# Substitutions in a nanobody against a bacterial integrase domain protein

The target, a bacterial integrase catalytic domain-containing protein: MLGNLCIERANQVWQIDITYIPMKKGFMYLTAIIDVYSRFIVGWGLSNTLSAASVHQVVDRAIEVYGKPEIINSDQGSQFTCAAWLEKMRNYSIKVSMDGKGRATDNAYIERFWRTVKRDYVYLFPPINGWELEKGLDRFIKRYNFERSHQGINRQKPVDVYKARLKVAA

The starting nanobody (VHH), 117 residues long: QVQLQESGGGLVEAGGSLRLSCLGSGLVSVLLVMGWFRQAPGKEREFVASIRLSDGSTNYADSVKGRFTISRDNAKNTVYLQMSSLKPEDTAVYYCAGADRDMRLVWGQGTQVTVSS

Structure prediction before any mutation:
């Protein structure tokens, strides 16, 4: 679906995904939402489990702060195909898009973010526990959004691209 | 202001060994961790190994566990990567990196490692 769509503004398409973050002892699940146009991370959260509640909280907080997207894209994981998720998206009037099987281009944006956070933070600075991980992610994502240039958006910072092409509010 | 300089790269036969060195100069006291990354042609730079400078704790990519060992000599501001049981897929430019408490990275210029079959 996303491969044929021209993505030309912030809050047009969000991608959501969950990744496994290793620590010195144990691991946690990281949910994040990326605005595809700007690469801006509009929401994230950590959980010890793959719970629907934790994923839904991340979405609710992101929408509260940044408004809702036109489309939310995910993989075909059970968290994103279940009735509770689909009902939540319908209640927000957000169109749902899911990746095609085995096509890297469909979720390439969030996968690139996972590689960046792991390569530049988690593997280099393995967090000891979930408290350290949450503090580190807060610093890392703030720098990612507000300070780091991204080659995929013409060496601009995500925040600058996000603000320049916002969806017009009614 | 921190500068990193790698050395020790070269050509080696599969199964062989190399030791890379990364010398830090300038304001090296700001660094909390140093590590090694590598980049094969046409691929993205990937993590290899890291060492926390305060306590020497290490982390390794799964692809190099058991074959590579990272170590440090804080008195010489130097970090080493001992590579053994080298494979052709280990061929890459190896970069030293250091990071401060704000996760700002500094990079060396890179050293070529080529593993022939």
């Amino acid at each position: 679906m996303l491969g044929n769509l021209c993505i030309e503004r912030a809050n047009q398409v969000w991608q959501i995904d969950i990744t496994y973050i290793p620590m010195k002892k144990g691991f946690m699940y990281l949910t994040a939402i990326i605005d595809v146009y700007s690469r801006f991370i509009v929401g994230w959260g950590l959980s010890n489990t793959l719970s629907a509640a934790s994923v839904h909280q991340v979405v609710d907080r992101a929408i509260e702060v940044y408004g809702k997207p036109e489309i939310i894209n995910s993989d075909q994981g059970s968290q994103f195909t279940c009735a509770a998720w689909l009902e939540k998206m319908r209640n927000y009037s957000i169109k749902v898009s899911m990746d095609g099987k085995g096509r890297a281009t469909d979720n390439a944006y969030i996968e690139r973010f996972w590689r960046t956070v792991k390569r530049d933070y988690v593997y280099l600075f393995p967090p000891i526990n979930g408290w350290e991980l949450e503090k580190g992610l807060d610093r890392f994502i703030k720098r990612y959004n507000f300070e780091r240039s991204h080659q995929g958006i013409n060496r601009q910072k995500p925040v600058d691209v996000y603000k320049a092409r916002l969806k017009v509010a009614a | 202001q921190v500068q990193l300089q790698e050395s020790g790269g070269g050509l080696v036969e599969a199964g062989g060994s190399l030791r890379l060195s990364c010398l830090g100069s300038g304001l090296v006291s700001v660094l909390l961790v140093m590590g090694w990354f590598r980049q094969a042609p046409g691929k993205e730079r990937e993590f290899v190994a890291s060492i926390r400078l305060s306590d020497g704790s290490t982390n390794y990519a799964d692809s190099v566990k058991g074959r590579f060992t990272i170590s440090r000599d804080n008195a010489k501001n130097t970090v080493y990567l001992q590579m053994s049981s080298l494979k052709p897929e280990d061929t890459a430019v190896y970069y030293c990196a250091g990071a401060d408490r704000d996760m700002r990275l500094v990079w060396g210029q890179g050293t070529q490692v080529t593993v022939s079959s």

The site on the target is mostly helical. A hydrophobic stretch runs from Y123 and L124 into a loop carrying F125 and P126, and around it lie charged residues, including K24, R112, R119, D120, E132, R139 and R143. The nanobody meets this surface with all three CDRs and part of its framework. Numbering is sequential along each chain, with no antibody scheme applied.

Every structure here is a prediction, and every statement about binding is drawn from those predictions, never from measurement. Each variant is built on the running best and compared with it, beginning with the starting nanobody.

## CDR2 beside the target's Y123 and K24

Nanobody N59, in CDR2, hydrogen-bonds to the backbone of target Y123 and rests against P126. The substitution N59Y is predicted to leave binding about the same. The tyrosine lies against Y123 and P126 but loses the hydrogen bond, and framework E44 loses its salt bridge to target R112. Ring contact may roughly compensate for these losses. N59 stays.

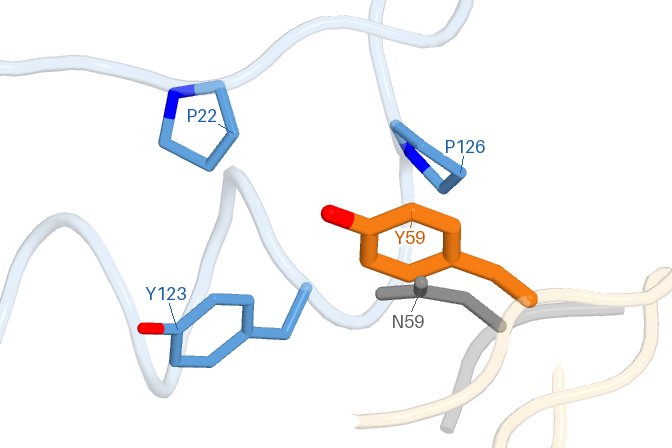
N59Y near target P22, Y123 and P126, with the old side chain in gray, the new one in orange and target residues in blue. Here and below, any dashes link polar atoms that lie close in one sampled model; the discussion ignores those that don't recur across predictions.

T58V replaces a hydroxyl with a methyl group at a CDR2 position that only grazes target K24. Predicted binding hardly moves, so the substitution is not kept. Valine is just as peripheral, which probably explains the indifference. Elsewhere, nanobody E44 gains a salt bridge to target R119 and framework F47 reaches L124, without evident benefit.

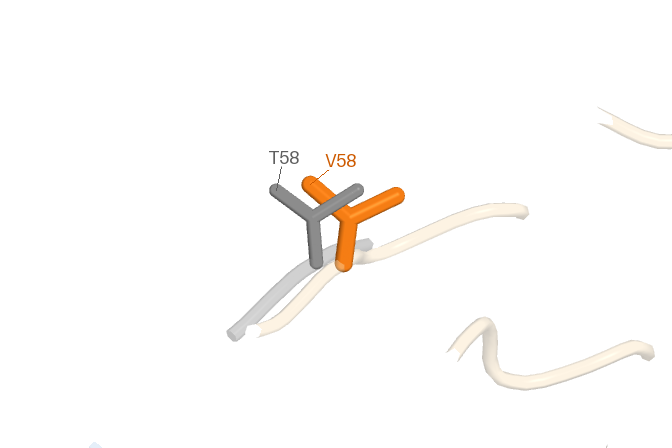
T58V, with no target residue close enough to be drawn.

## CDR1 and CDR3 facing L124 and F125

G35K puts a long, charged side chain in CDR1, where glycine makes only glancing contact with target L124. It is predicted to weaken binding greatly and is discarded. The variant cannot be placed reliably on the target, so its contacts are unknown. Probably there is little room here, and a charge is costly to bury beside a leucine.

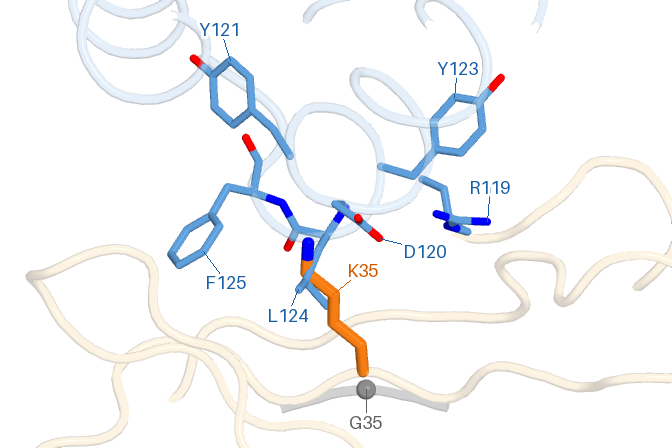
G35K laid onto the earlier design's pose, with target R119, D120, Y121, Y123, L124 and F125.

In CDR3, A99 sits against target F125, and A99W exchanges its methyl group for the largest aromatic side chain. Modelled binding weakens sharply, again with no trustworthy arrangement of the complex. Tryptophan suits a hydrophobic surface chemically, but its rigid double ring may not fit this space. The starting nanobody remains the running best.

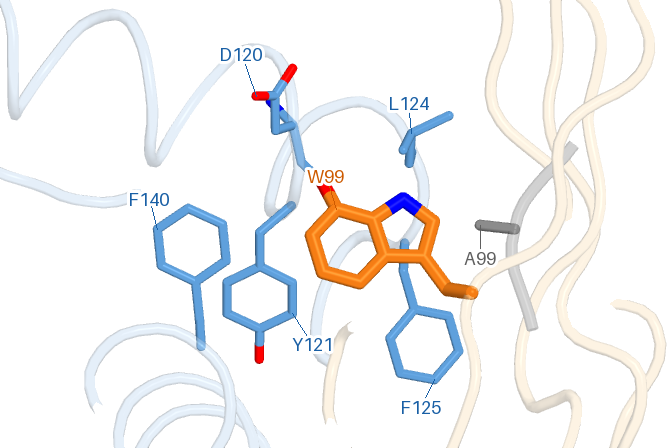
A99W among target D120, Y121, L124, F125 and F140.

## The polar margins, from K24 to R143

T58Q offers a longer polar side chain where threonine skims target K24. No appreciable change in binding is predicted. Glutamine gets no better hold on K24, although nanobody F47 again reaches target L124. Position 58 seems too far out to matter much, and threonine is retained.

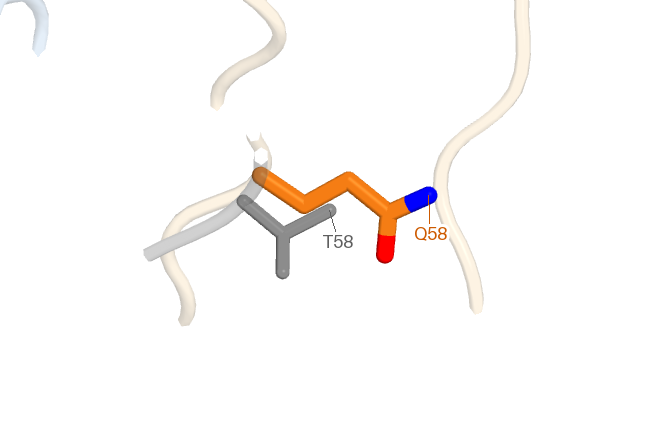
T58Q, with no target residue within drawing range.

R104A removes a CDR3 arginine with mixed interactions: it forms a salt bridge to target E147, but it also lies against R143, bringing positive charges together. This variant is predicted to strengthen binding and becomes the running best. Alanine still touches R143, so relief of repulsion plausibly outweighs the lost salt bridge.

The rest of the interface shifts too. Nanobody R52, in CDR2, now meets target F125 and forms a salt bridge to E132, and F47 contacts L124. Meanwhile, nanobody A99 loses target F125 and M103 loses G136. These adjustments may share in the outcome.

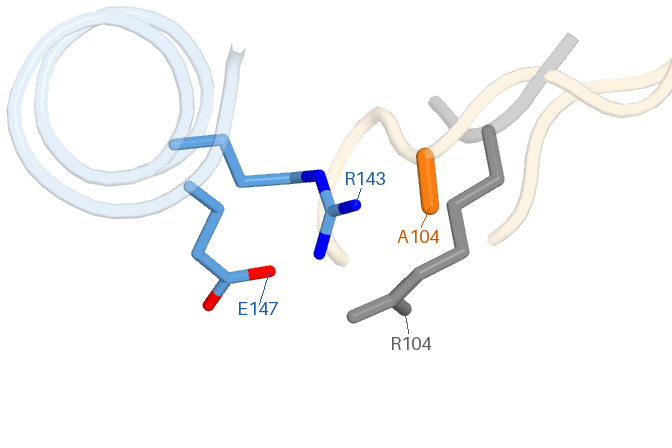
R104A beside target R143 and E147.

N59F replaces the asparagine that hydrogen-bonds to the target's Y123 backbone and touches P126. The predicted result is much weaker binding, so N59 stays. Phenylalanine contacts Y123 and P126 without the hydrogen bond. Nanobody S50 also loses a hydrogen bond to the target's L124 backbone, F47 leaves L124 and E44 loses R112, while A99 gains F125 and L105 gains L124.

Tyrosine gave up the same Y123 hydrogen bond at little predicted cost, so that loss alone is an incomplete explanation. Its hydroxyl may suit this edge better, or the R104A background may be less tolerant of a ring.

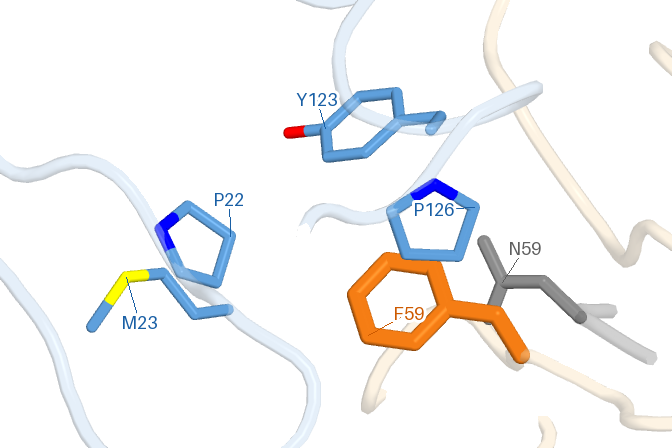
N59F near target P22, M23, Y123 and P126.

## CDR1 and CDR3 between F125 and R139

V33A/R101N changes two loops at once. V33, in CDR1, contacts target L124 and F125, while R101, in CDR3, hydrogen-bonds through its backbone to target R139. Together the substitutions are predicted to strengthen binding, and both enter the running best.

A33 touches only F125, and N101 has no consistent partner on the target. Nanobody A99 now reaches target L124 as F47 leaves it, D102 forms a salt bridge to R143, and M103 regains G136. The smaller residue at 33 may let CDR3 settle closer, and removing another positive charge may help near the target's arginines. Neither substitution is tested alone, so the credit belongs to the pair.

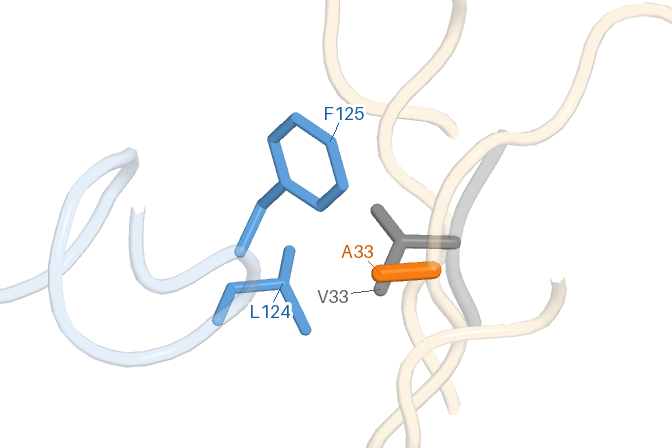
V33A, from the V33A/R101N variant, with target L124 and F125.

N101Q lengthens that uncommitted asparagine by one methylene group. Binding is expected to stay much as it is, and N101 is retained. The backbone hydrogen bond to target R139 returns, but nanobody D102 loses its salt bridge to R143, a trade that may roughly cancel.

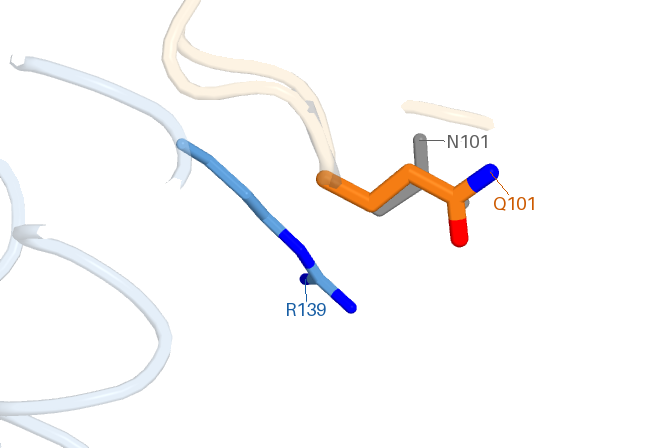
N101Q beside target R139.

V30I slightly enlarges a CDR1 residue that makes no lasting contact with the target. The prediction is essentially unchanged binding. Isoleucine does not engage the target either, so the extra carbon presumably has nothing to act on, and it is not carried forward.

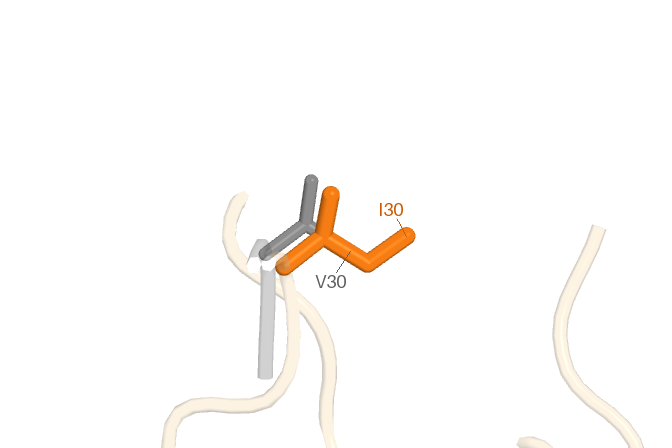
V30I, with no target residue near enough to show.

## Around the L124 to P126 stretch

CDR2 residue S57 hydrogen-bonds to target K24. S57Y is predicted to weaken binding substantially and is set aside. The ring leans on K24 and P126, but the hydrogen bond disappears. Farther away, nanobody D102 trades its salt bridge to target R143 for a backbone hydrogen bond, E44 loses R112, and M103 loses G136. The added bulk may nudge the whole nanobody out of position.

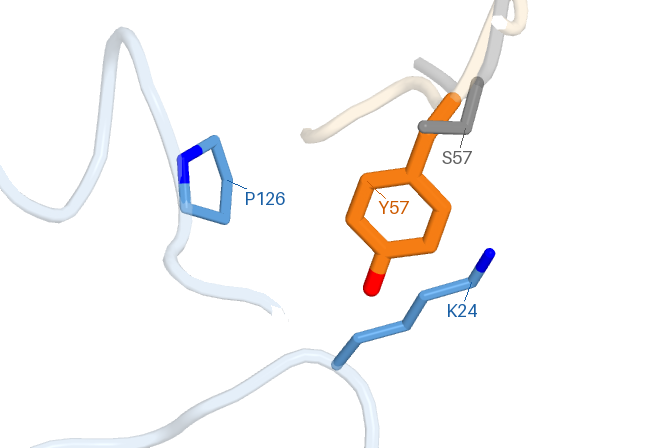
S57Y with target K24 and P126.

S50Y/L105P alters CDR2 and CDR3. S50 touches target L124 and hydrogen-bonds to the backbone of Y123 and L124, while L105 rests against target D120. A large drop in binding strength is predicted, and neither substitution is kept. No dependable complex emerges. Tyrosine could crowd a spot where serine reaches the target's backbone, and proline could distort CDR3, but either or both may be responsible.

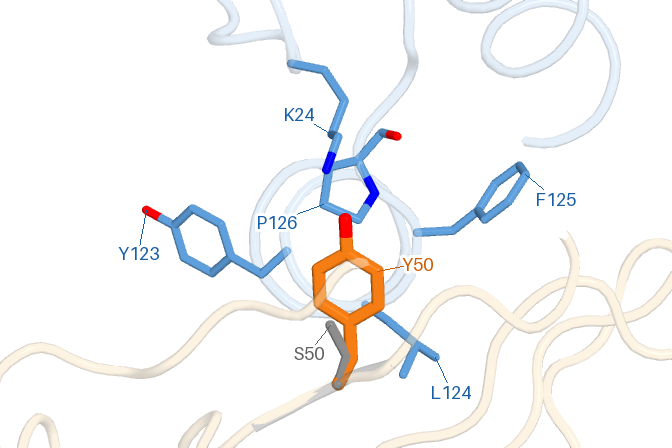
S50Y, from the S50Y/L105P variant, laid onto the earlier design's pose with target K24, Y123, L124, F125 and P126.

L32F/G98P replaces a CDR1 leucine that contacts target F125 and a CDR3 glycine that just brushes L124. This pair is predicted to weaken binding severely, leaving the running best unchanged. The position of the nanobody becomes uncertain. A ring may crowd F125, or proline may forbid a backbone shape that glycine allows, and this variant cannot distinguish the two.

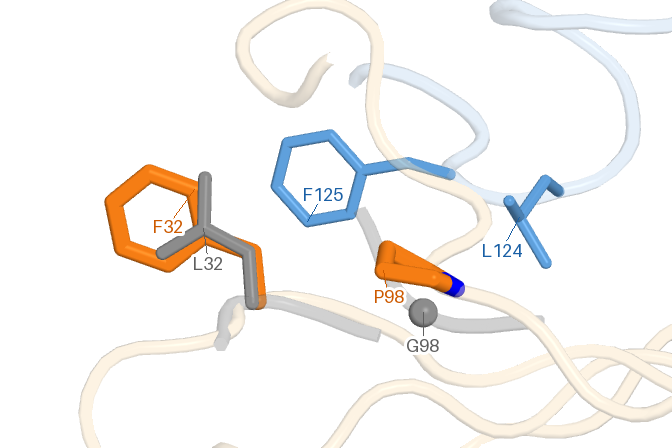
L32F/G98P laid onto the earlier design's pose, with target L124 and F125.

A99L enlarges the CDR3 alanine, which in the running best touches target L124. Computed binding strengthens, making this the new running best. Leucine spans both L124 and F125, and nanobody A33 also reaches L124, although M103 gives up F125. A medium-sized aliphatic side chain seems to fill space that alanine leaves open, whereas tryptophan probably overfills it. Tryptophan was tried with V33 still present, however, so the available room may differ.

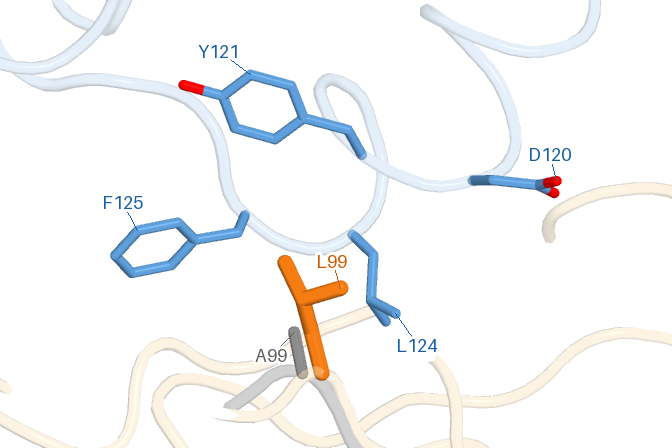
A99L among target D120, Y121, L124 and F125.

G35A/R52K combines two conservative substitutions. G35 lies at the fringe of target L124, while R52 contacts F125, hydrogen-bonds to the P126 backbone and forms a salt bridge to E132. The variant is predicted to weaken binding markedly and is not adopted.

A35 and F47 now contact target L124. K52 keeps the F125 and P126 interactions but loses E132, while nanobody S50 loses its hydrogen bond to L124 and N59 leaves P126. Lysine may lack the reach of arginine's broad charged group. Alternatively, even a methyl at 35 may displace L124, which would fit the G35K result. The two effects cannot be separated here.

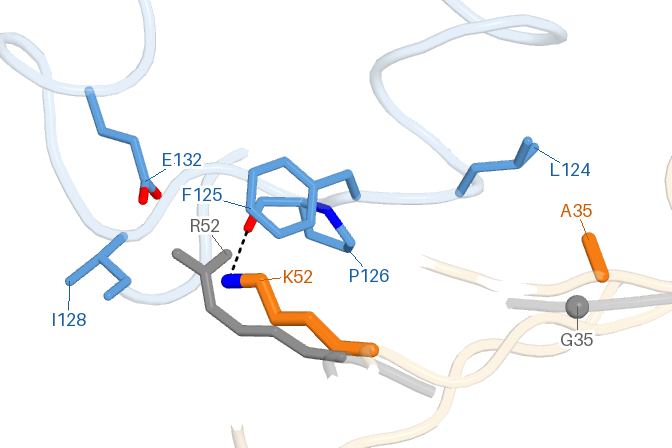
G35A/R52K with target L124, F125, P126, I128 and E132.

## The assembled interface

The overall best design carries V33A/A99L/R101N/R104A. It is predicted to bind far more strongly than the starting nanobody, and its interface is modelled with confidence.

Its sequence: QVQLQESGGGLVEAGGSLRLSCLGSGLVSVLLAMGWFRQAPGKEREFVASIRLSDGSTNYADSVKGRFTISRDNAKNTVYLQMSSLKPEDTAVYYCAGLDNDMALVWGQGTQVTVSS

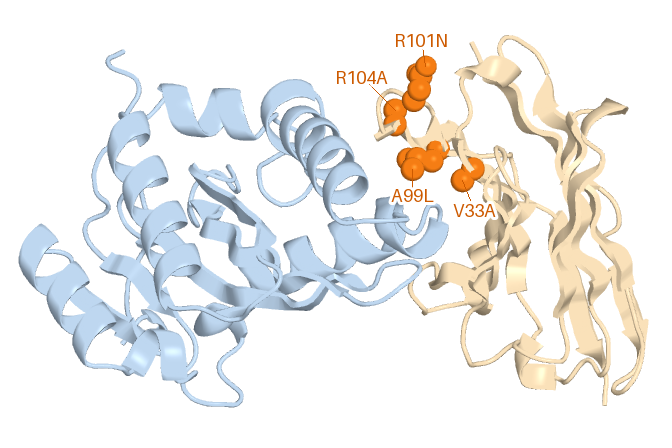
The whole final complex, with the target in pale blue, the nanobody in pale orange and the side chains that differ from the start as orange spheres.

## What this target wants from a binder

The predictions favor close hydrophobic cover of target L124 and F125, supplied by nanobody L32, A33 and L99. Framework F37 and F47 extend it over target R119, L124 and Y123, and M103 lies among Y121, G136, R139 and F140, though these three nanobody positions were never varied. Size appears to matter, with leucine preferred at 99 and glycine the safest choice at 35.

Along the edge, they favor small polar side chains: nanobody S50 and N59 for the exposed backbone of target Y123 and L124, and S57 for K24. Charges are best matched locally, with nanobody R52 facing target E132, D102 facing R143, and a small neutral residue at 104 beside that same arginine. Nanobody positions 30 and 58 appear indifferent to the substitutions tried, and 101 accepts either amide.

The predictions argue against a positive charge next to target R143 and, on the nanobody, against lysine at 35, tryptophan at 99, tyrosine at 57 and phenylalanine at 59. They also disfavor S50Y/L105P, L32F/G98P and G35A/R52K, though only as pairs.